# Reworking a minibinder against thioredoxin

The starting design was an 89-residue helical minibinder, set against a thioredoxin from Thomasclavelia. All structures and binding outcomes here were computed from models, and none was measured.

Target sequence: MKKILVLLSLMLIIVGCQSKNSNKDINSNNKNELIEIDKKGDLEKITDGYIYFSSKECPLCLEVAPLVKEEVKVKEIDYNIYHFDISEMLEKDIYTSEELLKLCNTYYIQALPTILKLKNGNEVSRFPSDHSKELDELSKELKDFFEEK

Starting binder: NKIEEASKKSLKRQIKALEEFIKIVENEEIKKELEELLEEAKEKKKKAKNAKERRVAFSEIAKKYEKIIKKHGNEEGKEIFIKINLLPQ

Folding the sequences together gives this model.
């Protein structure tokens, strides 16, 4: 099978989404809130914006979550910020453990929290550069991360 | 409180993951490097006094683990460690 055929199939899926007039959902996220991913397959459709990976059982995630929420609240961020809570995916049976392992391998998620910035289906940067940084340093890095073009 | 509990559980999971992988790894060079890392993880856990210090210890050990596994190209080690450290039991 050729890579070109797979890409064409993905584009056909995107065109299909057009028929539901879901532009209102995009506009409603302008209230400076995270967009919670709650359906299987929706993560893989994201080609532009931020994907924020976290878990409720991750200590650093618990410390960073209020920092992310504050930045989203006070900044005009041009891109959607999607939130993928790994623990919630398991709790609600949206994904199995094996499927989540595959997704983490696909996106190269080896530590939490991780925020990816995507443009045209490609990762252009990620937060944090080093999970062992002090929280004050992480806070500064997070501010710079959302300000990058 | 919840952060303190999570940080303690996280370090215990990390140490358990290292111990279990060491038992099954066949490559003696990887095994030796993991045994040294395990001892470092235990020492850092013993010295860590609060959630912040435990988080730093976790991140430092995870970073060294990643280097070991990448150096030797061990795909099973990547999947096992990710599964245990990222996904709830």
């Amino acid at each position: 099978m050729k890579k070109i055929l797979v890409l064409l199939s993905l584009m056909l899926i995107i065109v299909g989404c057009q028929s539901k007039n879901s532009n209102k959902d995009i506009n409603s996220n302008n209230k400076n809130e995270l967009i919670e991913i709650d359906k299987k397959g929706d993560l893989e459709k994201i080609t532009d914006g931020y994907i924020y990976f976290s878990s409720k059982e991750c200590p650093l995630c618990l410390e960073v979550a209020p920092l992310v929420k504050e930045e989203v609240k006070v900044k005009e961020i041009d891109y959607n910020i999607y939130h993928f809570d790994i623990s919630e995916m398991l709790e609600k049976d949206i994904y199995t453990s094996e499927e989540l392992l595959k997704l983490c391998n696909t996106y190269y998620i080896q530590a939490l929290p991780t925020i990816l910035k995507l443009k045209n289906g490609n990762e252009v940067s990620r937060f944090p550069s080093d999970h062992s940084k002090e929280l004050d340093e992480l806070s500064k890095e997070l501010k710079d991360f959302f300000e990058e073009k | 409180n919840k952060i303190e509990e999570a940080s303690k559980k996280s370090l215990k999971r990390q140490i358990k993951a290292l111990e279990e992988f060491i038992k099954i790894v066949e490559n003696e060079e990887i095994k030796k490097e993991l045994e040294e890392l395990l001892e470092e993880a235990k020492e850092k856990k013993k010295k860590a006094k609060n959630a912040k210090e435990r988080r730093v210890a976790f991140s430092e050990i995870a970073k060294k683990y990643e280097k070991i596994i990448k150096k030797h190209g061990n795909e099973e080690g990547k999947e096992i460690f990710i599964k245990i450290n990222l996904l709830p039991q």

The binder's helix 1 lay across target P59, L62 and E63. Helix 3 followed the target's loop from D130 to E134, with a salt bridge at either end. Helix 4 and the tail beyond it covered a largely hydrophobic patch that included target L90, L100, L101 and C104. Each variant was made from the best design so far, called the template.

1. The first variant combined R55I, L87K and P88H. Binder R55 had touched target L60 and the K133 backbone, while the two tail residues had met target S87, L90, S97 and L100. The swaps were predicted to reduce affinity, so the starting design remained the template. No reliable pose emerged, leaving the cause uncertain.

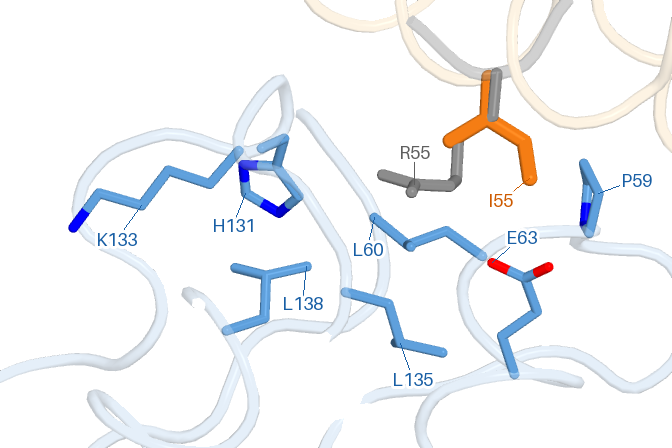
R55I near target L60, E63 and K133, with the old side chain gray, the new one orange and target residues blue. These views use one predicted model apiece and draw its polar contacts as dashes; the text counts only contacts that most of the models share.

2. K83R changed a helix 4 lysine that only grazed target L101. The new sequence bound more tightly in the model and became the template. Arginine also just brushed target L101, so the contacts did not explain the gain.

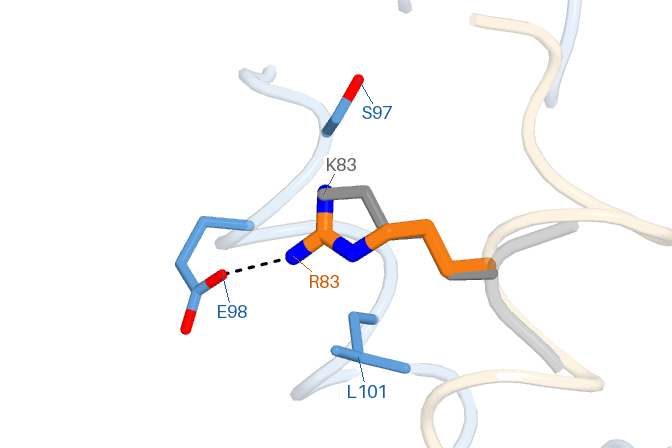
K83R beside target S97, E98 and L101.

3. Next came E66F, K78R and L87I. Binder E66 had skimmed target Q110, K78 had no stable partner, and L87 had rested on target L100 and L101. The predicted grip tightened greatly, and all three swaps were kept. Binder F66 and R78 packed against target Q110, with R78 also hydrogen-bonding to target N105, while I87 extended the tail's reach to target L90 and S97. A snugger hydrophobic fit and the new polar link may both have helped, though no swap was isolated.

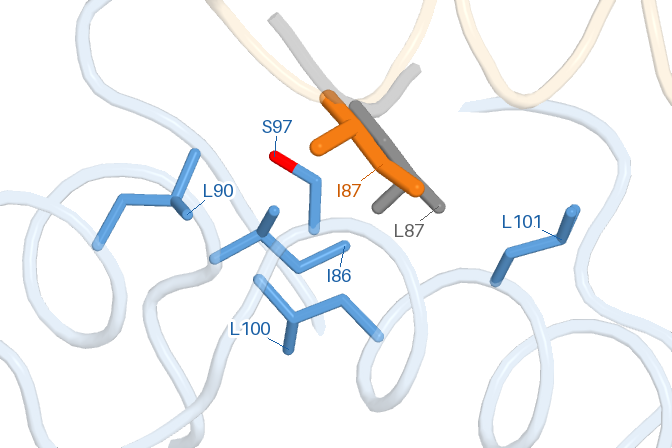
L87I among target L90, S97, L100 and L101, with the old binder overlaid on the new pose.

4. S10M changed a helix 1 contact with target P59, and I87L restored leucine at the hydrophobic patch. The computed verdict was a much weaker binder, and the template stood. Binder M10 still met target P59, but L87 lost target L90 and S97. Leucine branches farther from the backbone than isoleucine, a shape that may have fitted less well, although methionine could have shared the blame.

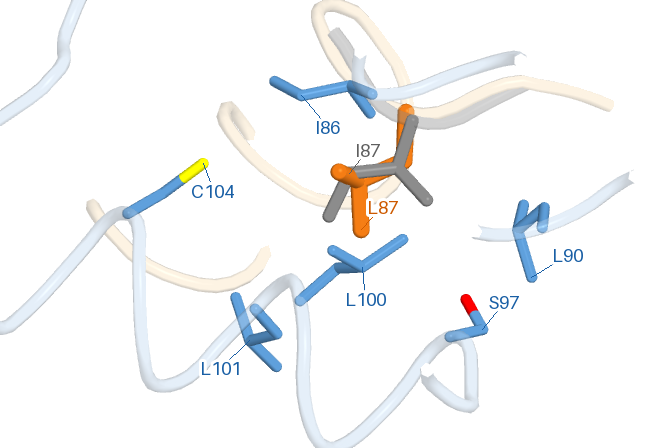
I87L amid target L90, S97, L100 and L101.

5. This variant carried K2E, F66K and R78E. Binder K2 had brushed target L62, F66 had leaned on target Q110, and R78 had engaged target N105 and Q110. By prediction it plausibly bound far worse, and it was dropped. Binder K66 scarcely reached target Q110, and E78 held nothing steadily. Losing the aromatic face and arginine's hydrogen bond probably mattered, since position 2 kept its faint contact.

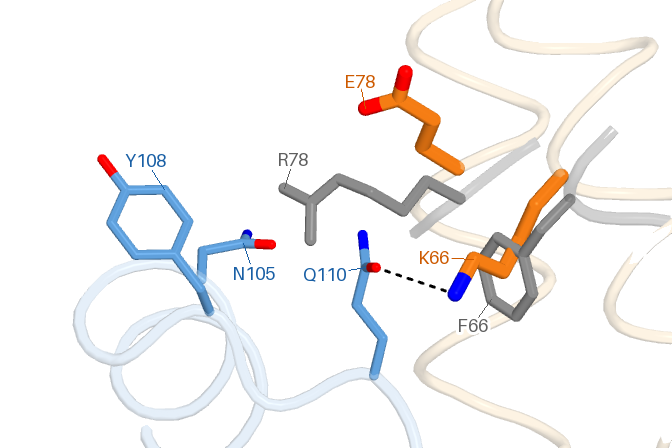
R78E and F66K near target N105, Y108 and Q110.

6. S10Q altered the serine against target P59, while E79D shortened a glutamate that touched target L101 and hydrogen-bonded to target N105. If tested, the pair would be expected to come out ahead, and both swaps joined the template. Each position kept its partners, and binder R55 gained a hydrogen bond to the target H131 backbone. A subtle resettling may have helped, but some packing on target Q110 was lost too.

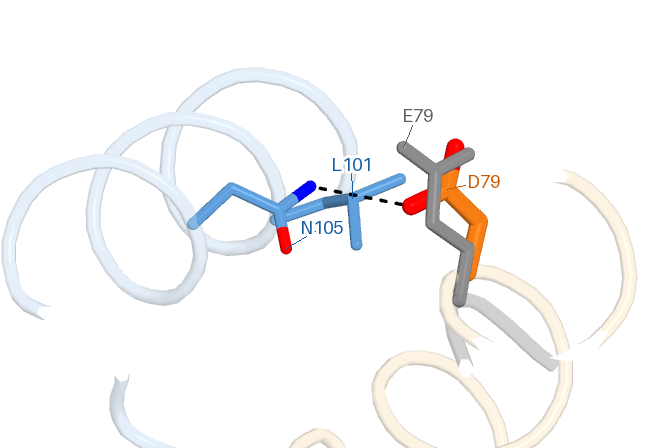
E79D beside target L101 and N105.

7. R78S, R83A and I87L came together. Binder R78 had bonded to target N105, R83 by now formed a salt bridge with target E98, and I87 sat in the hydrophobic patch. Affinity was predicted to fall sharply, so the template stayed. Both polar links vanished, and binder L87 retained only target S97 and L100. Serine and alanine were probably too short to reach the arginines' partners.

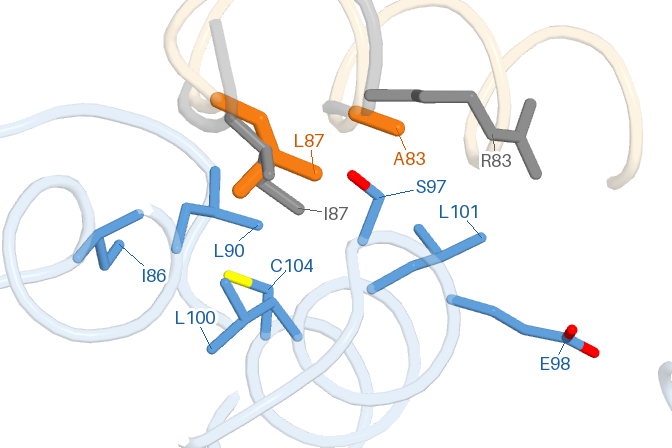
I87L and R83A with target L90, S97, E98, L100 and L101.

8. E76S, R83Y and I87F changed, respectively, a residue without steady contacts, the bridge to target E98 and the tail's isoleucine. This sequence bound far more loosely in the model and was set aside. Binder Y83 lay on target S97, while F87 gained target C104 but lost target L90 and S97. The rings apparently could not make up for arginine's charge and isoleucine's shape.

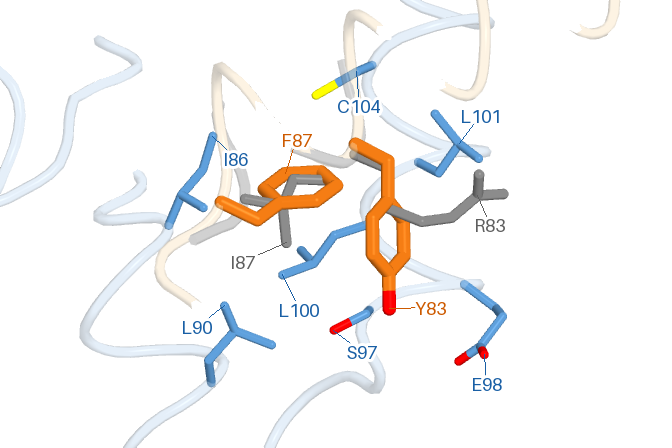
I87F and R83Y near target L90, S97, E98 and C104.

9. A6G, K52A and K63I altered helices 1 and 3. Binder A6 had rested on target P59, while K52 and K63 had paired with target E134 and D130. The modelled grip loosened, and the template was retained. Glycine hardly touched target P59, and both salt bridges disappeared. The cost likely came from removing charges that complemented the acidic loop, losing alanine's methyl group, or both.

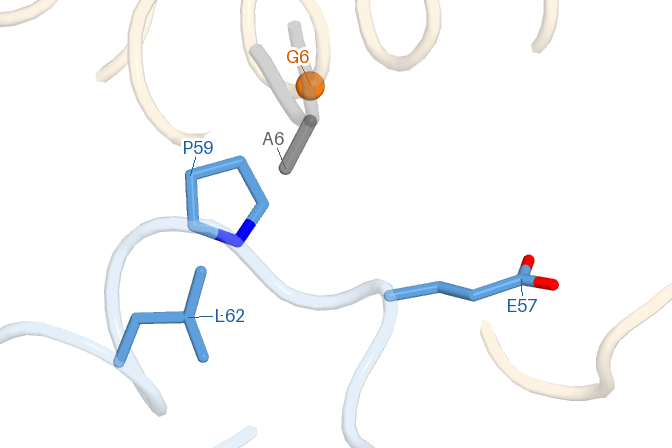
A6G beside target E57, P59 and L62.

10. F66N, D79E and R83L replaced the partners of target Q110, N105 and E98, respectively. The predicted verdict was a badly impaired binder, and nothing was kept. Binder N66 only skimmed target Q110, while E79 and L83 lay against target L101 without the earlier hydrogen bond or salt bridge. Nonpolar contact there seemed a poor substitute for those polar links.

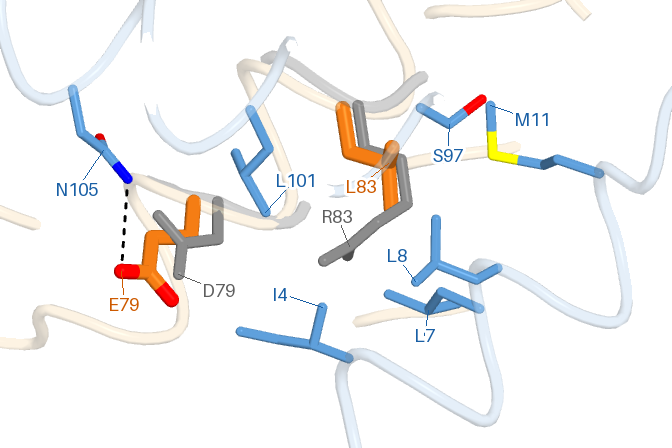
D79E and R83L near target S97, L101 and N105, with the old binder overlaid on the new pose.

11. R13K and R78D replaced arginines that hydrogen-bonded to the target's E57 backbone and N105. The model suggested much worse binding, so the template held. Binder K13 formed a salt bridge with target E57, but D78 lost target N105 and merely grazed target Q110. The short, acidic residue at 78 was the likelier culprit, though it was not tried alone.

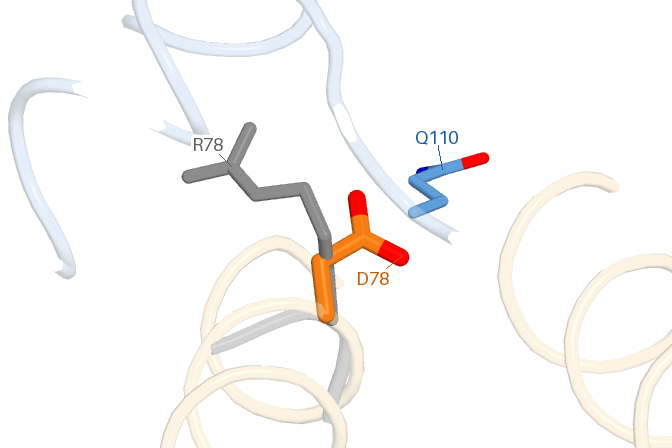
R78D near target Q110, with the old binder superimposed on the new pose.

12. K63S, D79E and R83E followed. Binder K63 had engaged target D130 and S132, D79 had met target L101 and N105, and R83 had paired with target E98. The variant was expected to finish far behind the template and was discarded. Binder E79 kept the bond to target N105, but both salt bridges went. Glutamate at 83 may also have been repelled by target E98.

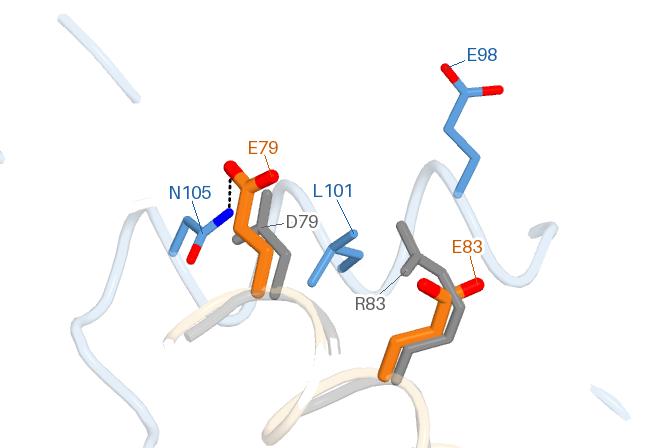
D79E and R83E beside target E98, L101 and N105.

13. This variant combined A48G, I82L and I87S. Binder A48 sat in a loop without a steady partner, I82 touched target L101 and C104, and I87 occupied the hydrophobic patch. A large loss of affinity was predicted, leaving the template in place. Binder L82 lost target C104, and S87 left the patch to hover near target S55 and E57. Small, polar serine probably offered too little surface to bury.

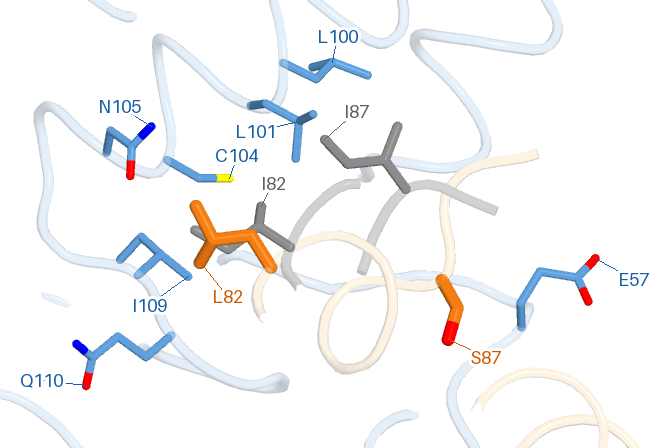
I87S and I82L with target E57, L100, L101 and C104.

14. F66R, R78Q and D79I changed the phenylalanine on target Q110 and the residues hydrogen-bonded to target N105. The sequence was computed to bind much more loosely and was not adopted. Binder R66 and Q78 only brushed target Q110, while I79 kept target L101. Leaving target N105 without those bonds probably hurt, as may losing the ring.

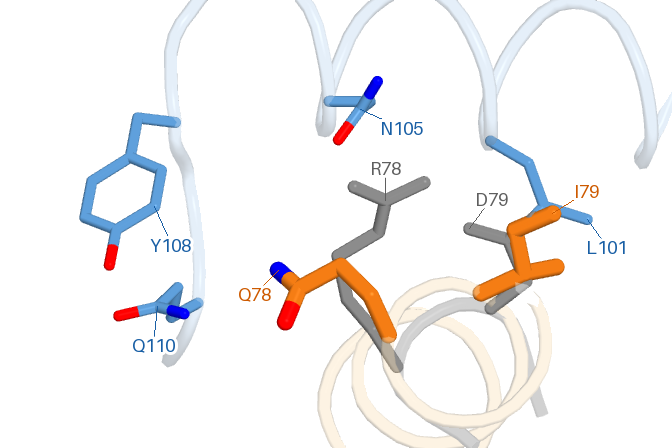
D79I and R78Q near target L101, N105, Y108 and Q110.

15. I87S alone replaced the side chain nestled among target I86, L90, S97, L100 and L101. The predicted grip loosened greatly, and the template kept its isoleucine. Serine scarcely reached target L90, the pose shifted, and neighbouring binder L86 lost target I109 and Q110. This single swap suggested that binder I87 also held the adjacent interface in position.

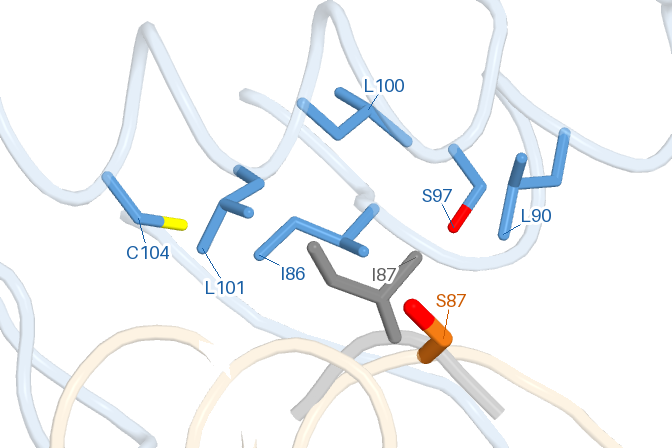
I87S amid target I86, L90, S97, L100 and L101.

16. D79G and I87S changed the aspartate against target L101 and N105 along with the tail's isoleucine. The computed verdict was a far poorer binder, and neither swap was kept. The pose shifted, binder G79 lost the hydrogen bond, and S87 just grazed target E57. Since I87S had been so costly alone, glycine's share was unclear.

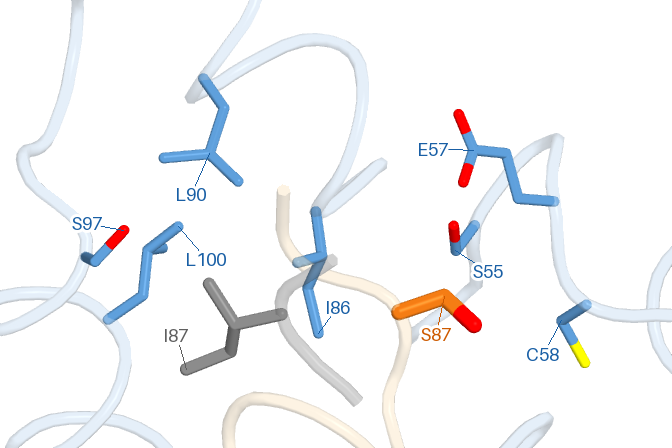
I87S with target S55, E57, L90 and L100.

The best design overall was variant 6, predicted to bind far better than the start. It carried S10Q, E66F, K78R, E79D, K83R and L87I.

Final binder: NKIEEASKKQLKRQIKALEEFIKIVENEEIKKELEELLEEAKEKKKKAKNAKERRVAFSEIAKKYFKIIKKHGNEEGRDIFIRINLIPQ

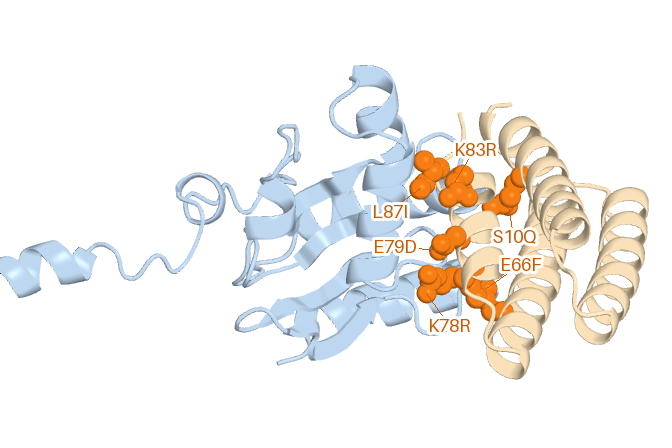
The final complex, with the target pale blue, the binder pale orange and side chains that differ from the start as orange spheres.

The predictions favored a closely fitted hydrophobic center, with binder I82 on target L101 and C104, binder L86 along target I109 to L112, and binder I87 among target I86, L90, L100 and L101. Serine at 87 was the clearest thing to avoid. Variants that traded this isoleucine for leucine or phenylalanine also fell behind, though they carried other swaps.

Around that center, the predictions favored an aromatic ring at binder 66 against target Q110, arginine at 78 and aspartate at 79 bonding to target N105, and arginine at 83 facing target E98. Only the last was shown to help by itself. Farther out, they favored keeping binder A6 and Q10 against target P59, and positive side chains at binder 52, 55 and 63 along the target's D130 to E134 loop. They argued against removing those charges, making position 66 polar, or putting short or acidic residues at 78 and 83.